Researcher: The target is a YbaK/aminoacyl-tRNA synthetase-associated domain-containing protein from Bacteroidota.

Target sequence: MHPNVYKVLHDNNIPYQEIRHDSFSFPIHSPVDFAKALNYELGRITKSVFLRSKQKDKYVMAVCSMGKKLDFGGLAALAGVAKLEVAEKQELADKIGYPVNGVCSIGLSPDIQVFIDKPLAAFPTVLVGSGEAAVEIELSPAALIDISKANASAITLE

Starting nanobody, numbered sequentially like the target: QVQLVESGGGSVQPGGSLRLSCVVSGYILLIDTVGWFRQVPGKGLEWVSGIDTDDGTTYYADSVKGRFTISQDNAKNTVYLQMNSLKPEDTAMYYCAAEDRFFSGGGIYEYWGKGTQVTVSS

Structure prediction before any mutation:
């Protein structure tokens, strides 16, 4: 995992499991395959979508279950901006320093506002990025919300 | 939020050619690599080819290297698979798929098309 993520987890004594994608003896091609391999509901597998205002003066990290659609309008309202757009790959690298396929809400700069989709709190654990490609972290949603300094809100379209 | 629609499947004789198309719509900045998979009835999915939509880097399975070419037209949000020198063993349902840009799983595809059939027989 990324050193910044490791530091946050260990400084806060967070119980977690590291899950490496190369630890499976059979091919995994979809999030459904991944959830099945772990014997988990798909909803426990998450993505962390990096958004910003058109003016590039407000940055948001939105965490939701795989297969969910983000409510961009609702997120914009929560962030206090007129519109949020998906950040480009270079903006993610420049602003966060995590690889795009390892992005998570842990260890971010304080000027990045974190929202976590409220239904995630209903799971015993969720899987998030580690700041390292093909490596997930499994932890409680309560711990994730706390260490991410997140606002837990309804941020998906059902 | 992202939709993939394949087209271009059909029946050809051995040695023939087909070009598959995958039209990507919706929030295209949510995707990274677009890939092609295939499935023979009664067998698992096989990865065939992929393209990084940002820098154009292409990848191929050994079984198709030199015969298939993946490409993109960003103005049309379309990825193509040119299939040349087709063999009976290339007969399969072909699926277009895309990796989610913001998921940490390399080689794991969140978005899938419904598939297009390719049949190679005399």

Modeller: Every structure and outcome here is a prediction, and nothing rests on binding measurements.

Researcher: What does G to P at position 106, in the binder's CDR3, do?

Modeller: The modelled interaction gets much weaker. Glycine only grazes the target's H21 and A134, and with proline there is no reliable pose. Proline restricts the backbone, which may not suit the loop in this design.

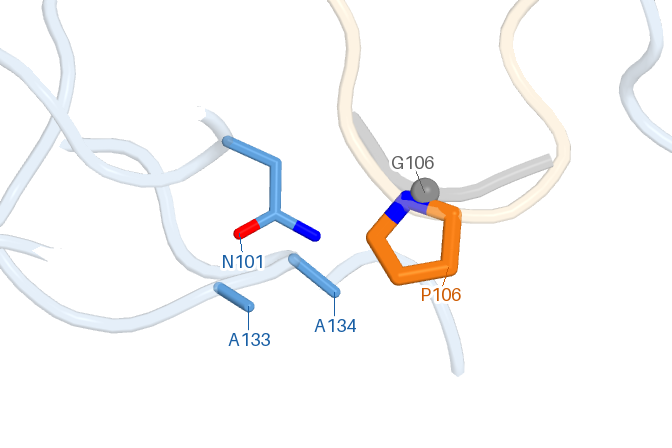
G to P at 106, overlaid on the earlier pose near N101, A133 and A134, with the old side chain gray, the new one orange and target residues blue. Throughout, dashed lines are the polar contacts of just the one model drawn; the text goes by what most predictions agree on, which may be fewer bonds.

Researcher: And F to L at position 102, also in CDR3?

Modeller: That candidate scores far below the starting design. F102 makes a backbone hydrogen bond with the target's S48 and rests against S48, V49, F50, V86 and L92. Leucine gives no dependable pose, perhaps because it cannot fill this largely hydrophobic patch as a flat ring does.

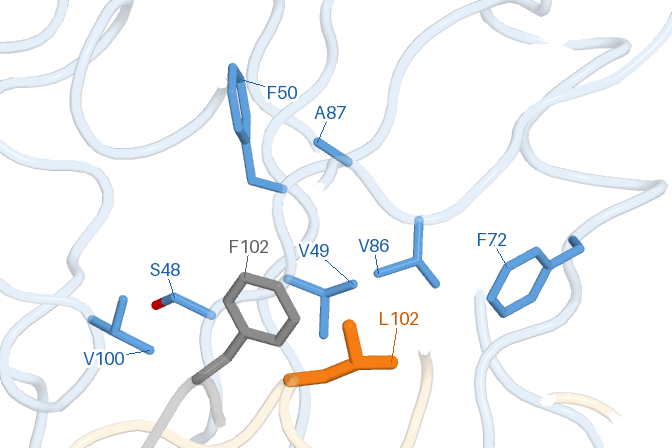
F to L at 102, with target residues including S48, V49, F50 and V86.

Researcher: What about G to D at position 106?

Modeller: It is a much poorer predicted binder. Glycine's light contact with the target gives way to an uncertain placement of the whole nanobody. A negative charge near the target's E136 could be unfavorable, but that is conjecture.

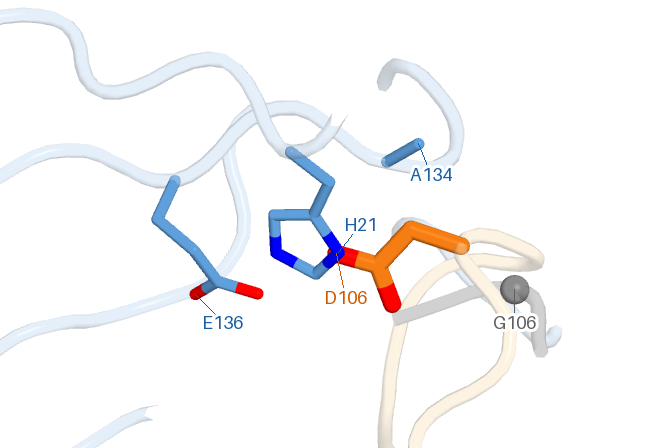
G to D at 106, overlaid on the earlier pose near the target's H21, A134 and E136.

Researcher: How does R to W at position 101 in CDR3 fare?

Modeller: Predicted affinity decreases sharply. Arginine only brushes the target's A87, E88, K89, V100 and N101, yet tryptophan leaves no convincing pose. A rigid, bulky ring may fit poorly where a flexible chain can bend away.

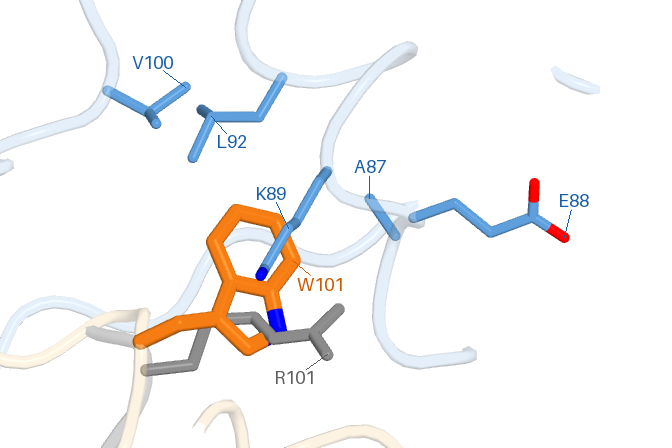
R to W at 101, with the target's A87, E88, K89, L92 and V100.

Researcher: What happens with I to L at position 108 in CDR3?

Modeller: The modelled interaction gets stronger, so this becomes the template, the design that further changes build on. Leucine keeps isoleucine's contacts with the target's H21, I28, S30 and F34, and trades P31 for H29. The binder's F103 picks up P31 while letting go of F34 and E136. Moving the side chain's branch point outward may let the two residues share this surface better.

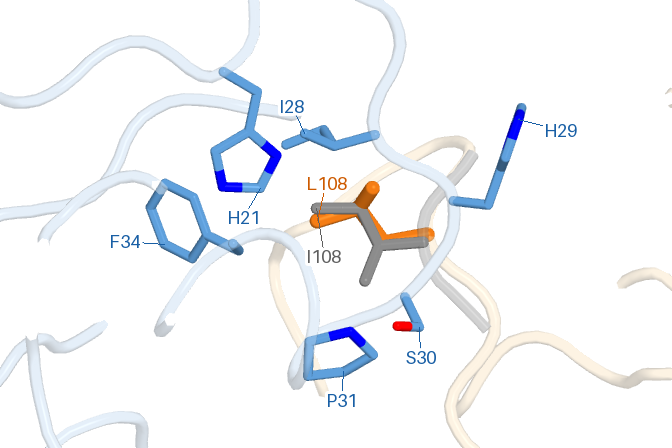
I to L at 108, with the target's H21, I28, H29, S30, P31 and F34.

Researcher: And V to T at position 34, in CDR1?

Modeller: It scores below the template. Neither residue touches the target consistently, though the binder's R101 shifts from the target's V100 to K89. Any effect is probably indirect, perhaps from a hydroxyl disturbing the nanobody's own packing.

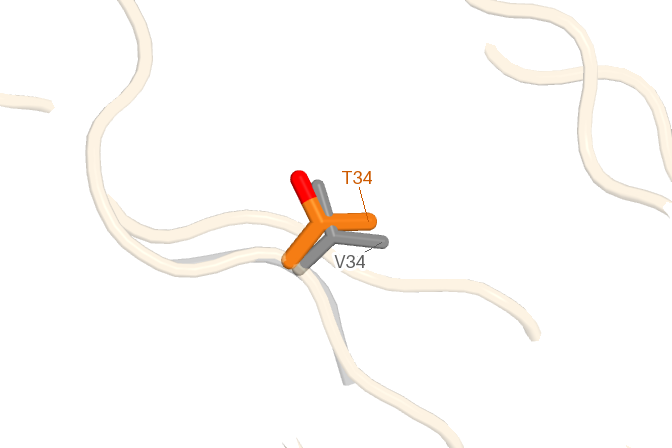
V to T at 34, with no target residue close enough to show.

Researcher: What does F to N at position 102 give?

Modeller: A poorer predicted binder. Asparagine retains the backbone bond to the target's S48 and contact with V49, but loses F50, V86, L92 and V103, which the ring reaches in the template. The binder's D100 also loses its salt bridge to the target's K47, and its S104 parts from G102 and A134. New contacts from the binder's R101 to A87, E88 and K89 apparently do not compensate.

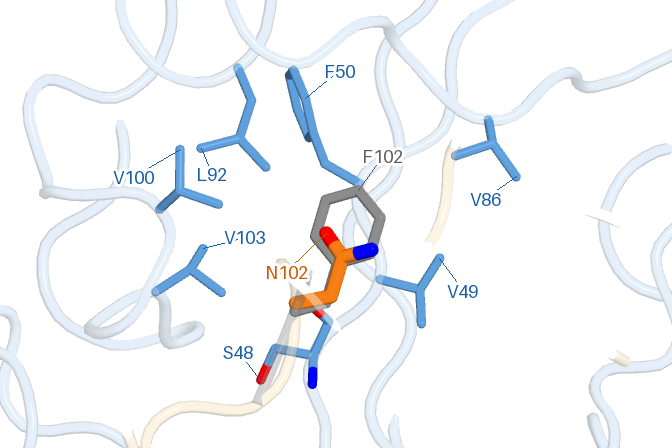
F to N at 102, with target residues including S48, V49, F50, V86 and L92.

Researcher: How about R to F at position 101?

Modeller: This is predicted to weaken binding greatly. Phenylalanine keeps arginine's contact with the target's V100 and adds K89, but both binder neighbors lose something: D100 its salt bridge to K47, and F102 its backbone bond to S48. Taken with tryptophan, this suggests that a ring here unsettles the loop.

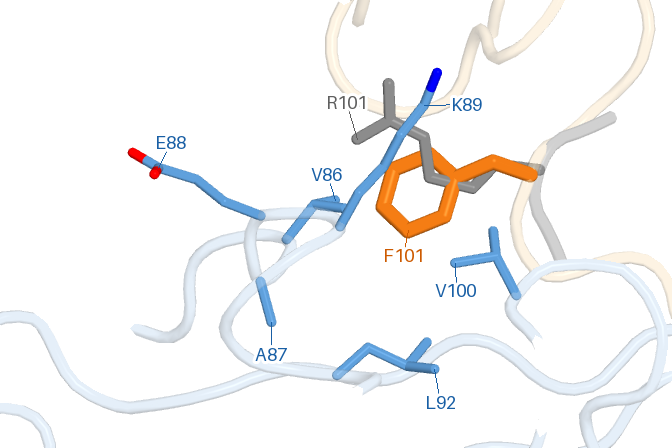
R to F at 101, with target residues including E88, K89 and V100.

Researcher: And Y to I at position 27, in CDR1?

Modeller: Predicted affinity increases, and this candidate takes over as the template, with L108 retained. Both side chains lie against the target's F72, so the contacts do not explain the gain. A compact hydrophobic group may simply sit more comfortably there.

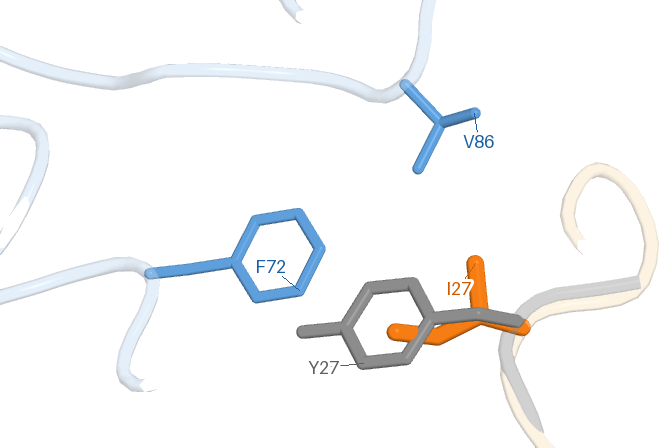
Y to I at 27, with the target's F72 and V86.

Researcher: What comes of F to Y at position 102?

Modeller: The modelled interaction gets weaker. Tyrosine preserves most of the ring's contacts and adds a hydrogen bond to the backbone of the target's A87, but loses V103. The binder's R101 also ends up near the target's K89, pairing two positive charges. Accommodating the hydroxyl may cost more than its bond returns.

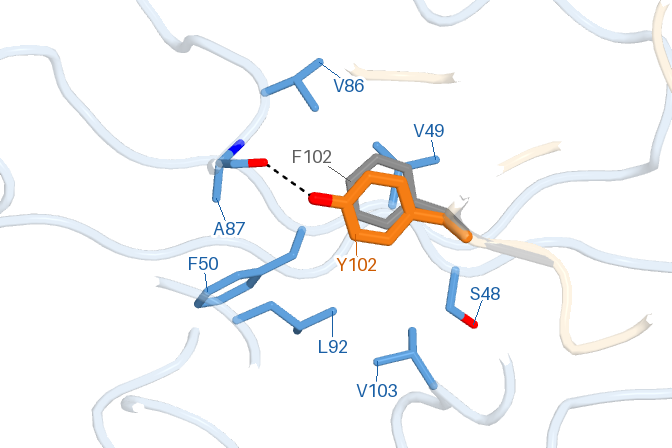
F to Y at 102, with target residues including F50, A87, L92 and V103.

Researcher: What about E to I at position 110 in CDR3?

Modeller: It scores far below the template. Glutamate lies against the target's P31 and M66, forms a salt bridge with K47 and hydrogen bonds to the backbone of G67. Isoleucine can make neither polar interaction, which may be why no reliable pose emerges.

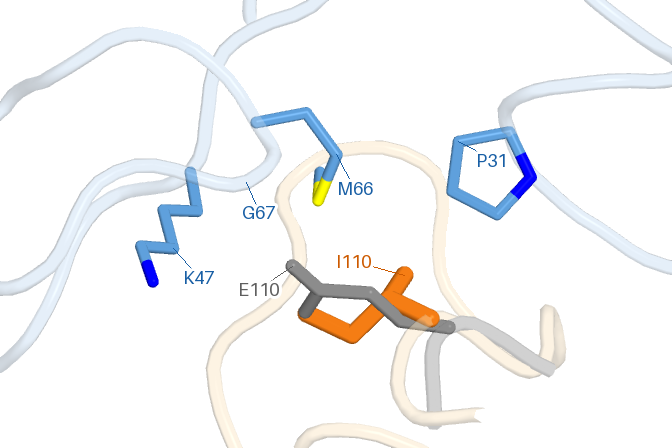
E to I at 110, with the target's P31, K47, M66 and G67.

Researcher: And F to Q at position 102?

Modeller: Predicted affinity decreases. Glutamine still reaches the target's S48, V49, F50 and L92 and hydrogen bonds to the backbone of F50, but gives up V86, V103 and the backbone bond to S48. The loop also shifts, with the binder's G105 replacing S104 as the partner of the target's A134. An amide seems a poor substitute for the ring.

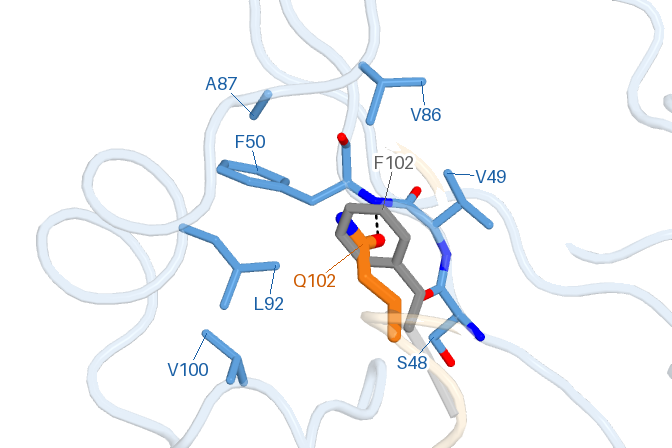
F to Q at 102, with target residues including S48, V49, F50, V86 and L92.

Researcher: What does S to A at position 104 in CDR3 do?

Modeller: It scores level with the template, which stays as it is. Serine touches the target's G102 and hydrogen bonds to E136 and the A134 backbone. Alanine instead touches V128 and makes a backbone bond with T46. The binder's G105 and G106 gain hydrogen bonds while its D100 loses the salt bridge to K47, so the rearrangements seem to cancel.

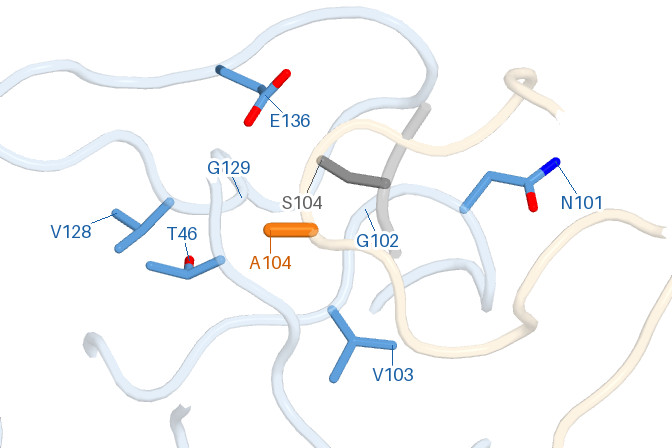
S to A at 104, with target residues including T46, G102, V128 and E136.

Researcher: What about G to P at position 106 on the current template?

Modeller: This time it is predicted to strengthen binding, and it joins I27 and L108 in the template. Where glycine hardly meets the target, proline settles against A133 and A134. The binder's L29 and D54 gain contact with the target's E88 and K89 respectively, while its L45 leaves H29 and its S104 loses the bond to E136. Only positions 27 and 108 differ from the earlier proline candidate, so one or both changes presumably let the loop benefit from proline's rigidity.

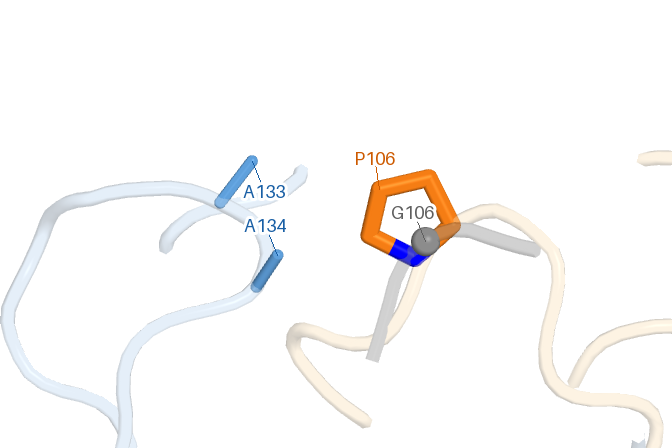
G to P at 106, with the target's A133 and A134.

Researcher: And Y to W at position 111 in CDR3?

Modeller: Predicted affinity is essentially unchanged, so tyrosine stays. Either ring only skims the target's K47. The binder's D32 and R101 gain contact with the target's V100 and its L45 regains H29, while its E110 loses the bond to G67. The larger ring appears to have little to grip.

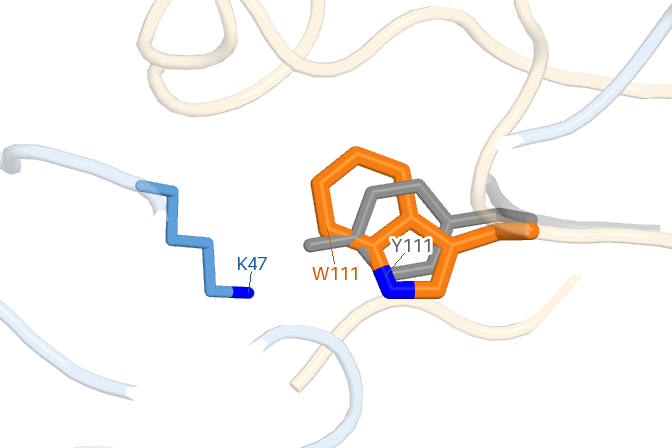
Y to W at 111, beside the target's K47.

Researcher: How does F to L at position 102 fare on this template?

Modeller: It is again a far poorer predicted binder, with no trustworthy pose to replace the ring's hold on the target's S48, V49, F50, V86 and L92. Leucine suffers bigger drops than the polar replacements, so hydrophobicity alone cannot explain the preference for phenylalanine. Shape probably matters too.

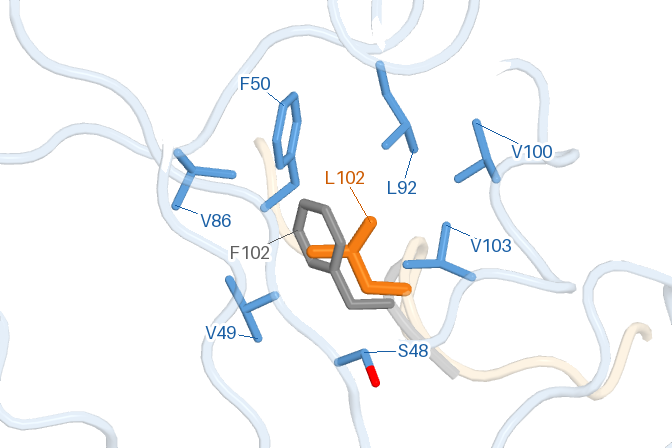
F to L at 102, with target residues including S48, V49, F50, V86 and L92.

Researcher: And D to Y at position 52, in CDR2?

Modeller: The modelled interaction gets much weaker. Aspartate forms a salt bridge with the target's K89, and with tyrosine the nanobody has no settled placement. Lost charge, added bulk or both could be responsible.

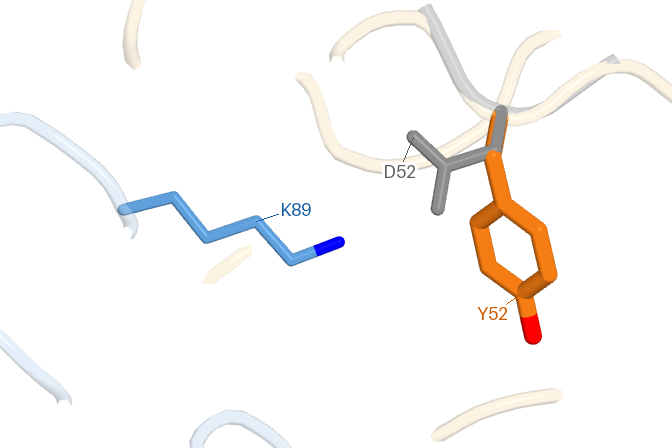
D to Y at 52, overlaid on the earlier pose beside the target's K89.

Researcher: Which design comes out best overall?

Modeller: The one combining I to L at position 108, Y to I at position 27 and G to P at position 106. It scores far above the start, and its interface is predicted with confidence.

Final sequence: QVQLVESGGGSVQPGGSLRLSCVVSGIILLIDTVGWFRQVPGKGLEWVSGIDTDDGTTYYADSVKGRFTISQDNAKNTVYLQMNSLKPEDTAMYYCAAEDRFFSGPGLYEYWGKGTQVTVSS

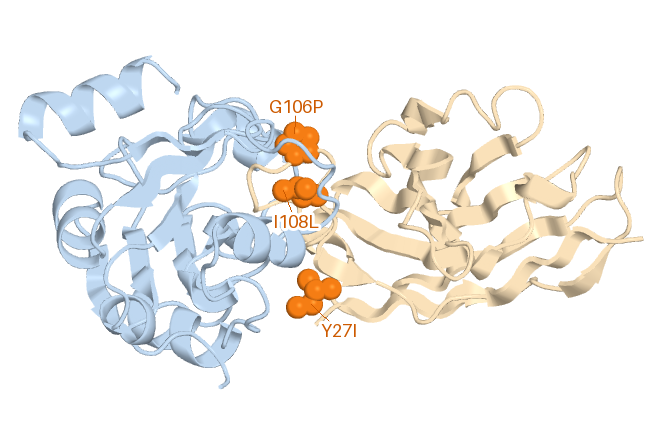
The final complex, with the target pale blue, the binder pale orange and the changed side chains as orange spheres.

Researcher: So what does this target want from a binder?

Modeller: The predictions favor phenylalanine at binder position 102, covering the target's V49, F50, V86 and L92 and pairing with the S48 backbone. They favor leucine at 108, beside F103, against the target's H21 and I28 to S30, and isoleucine at 27 against F72. Proline at 106 suits A133 and A134, but only once the other two changes are present.

Around this packing, the modelled interface relies on acidic binder residues: D32, D52 and D54 around the target's K89, D100 at K47, and E110 at the G67 backbone. Of these, only 52 and 110 are varied, and both fare badly with a neutral replacement.

The predictions also argue against aromatic rings at binder position 101, aspartate at 106, threonine at 34 and every replacement tried at 102. Positions 104 and 111 look more tolerant, though neither change there brings a gain.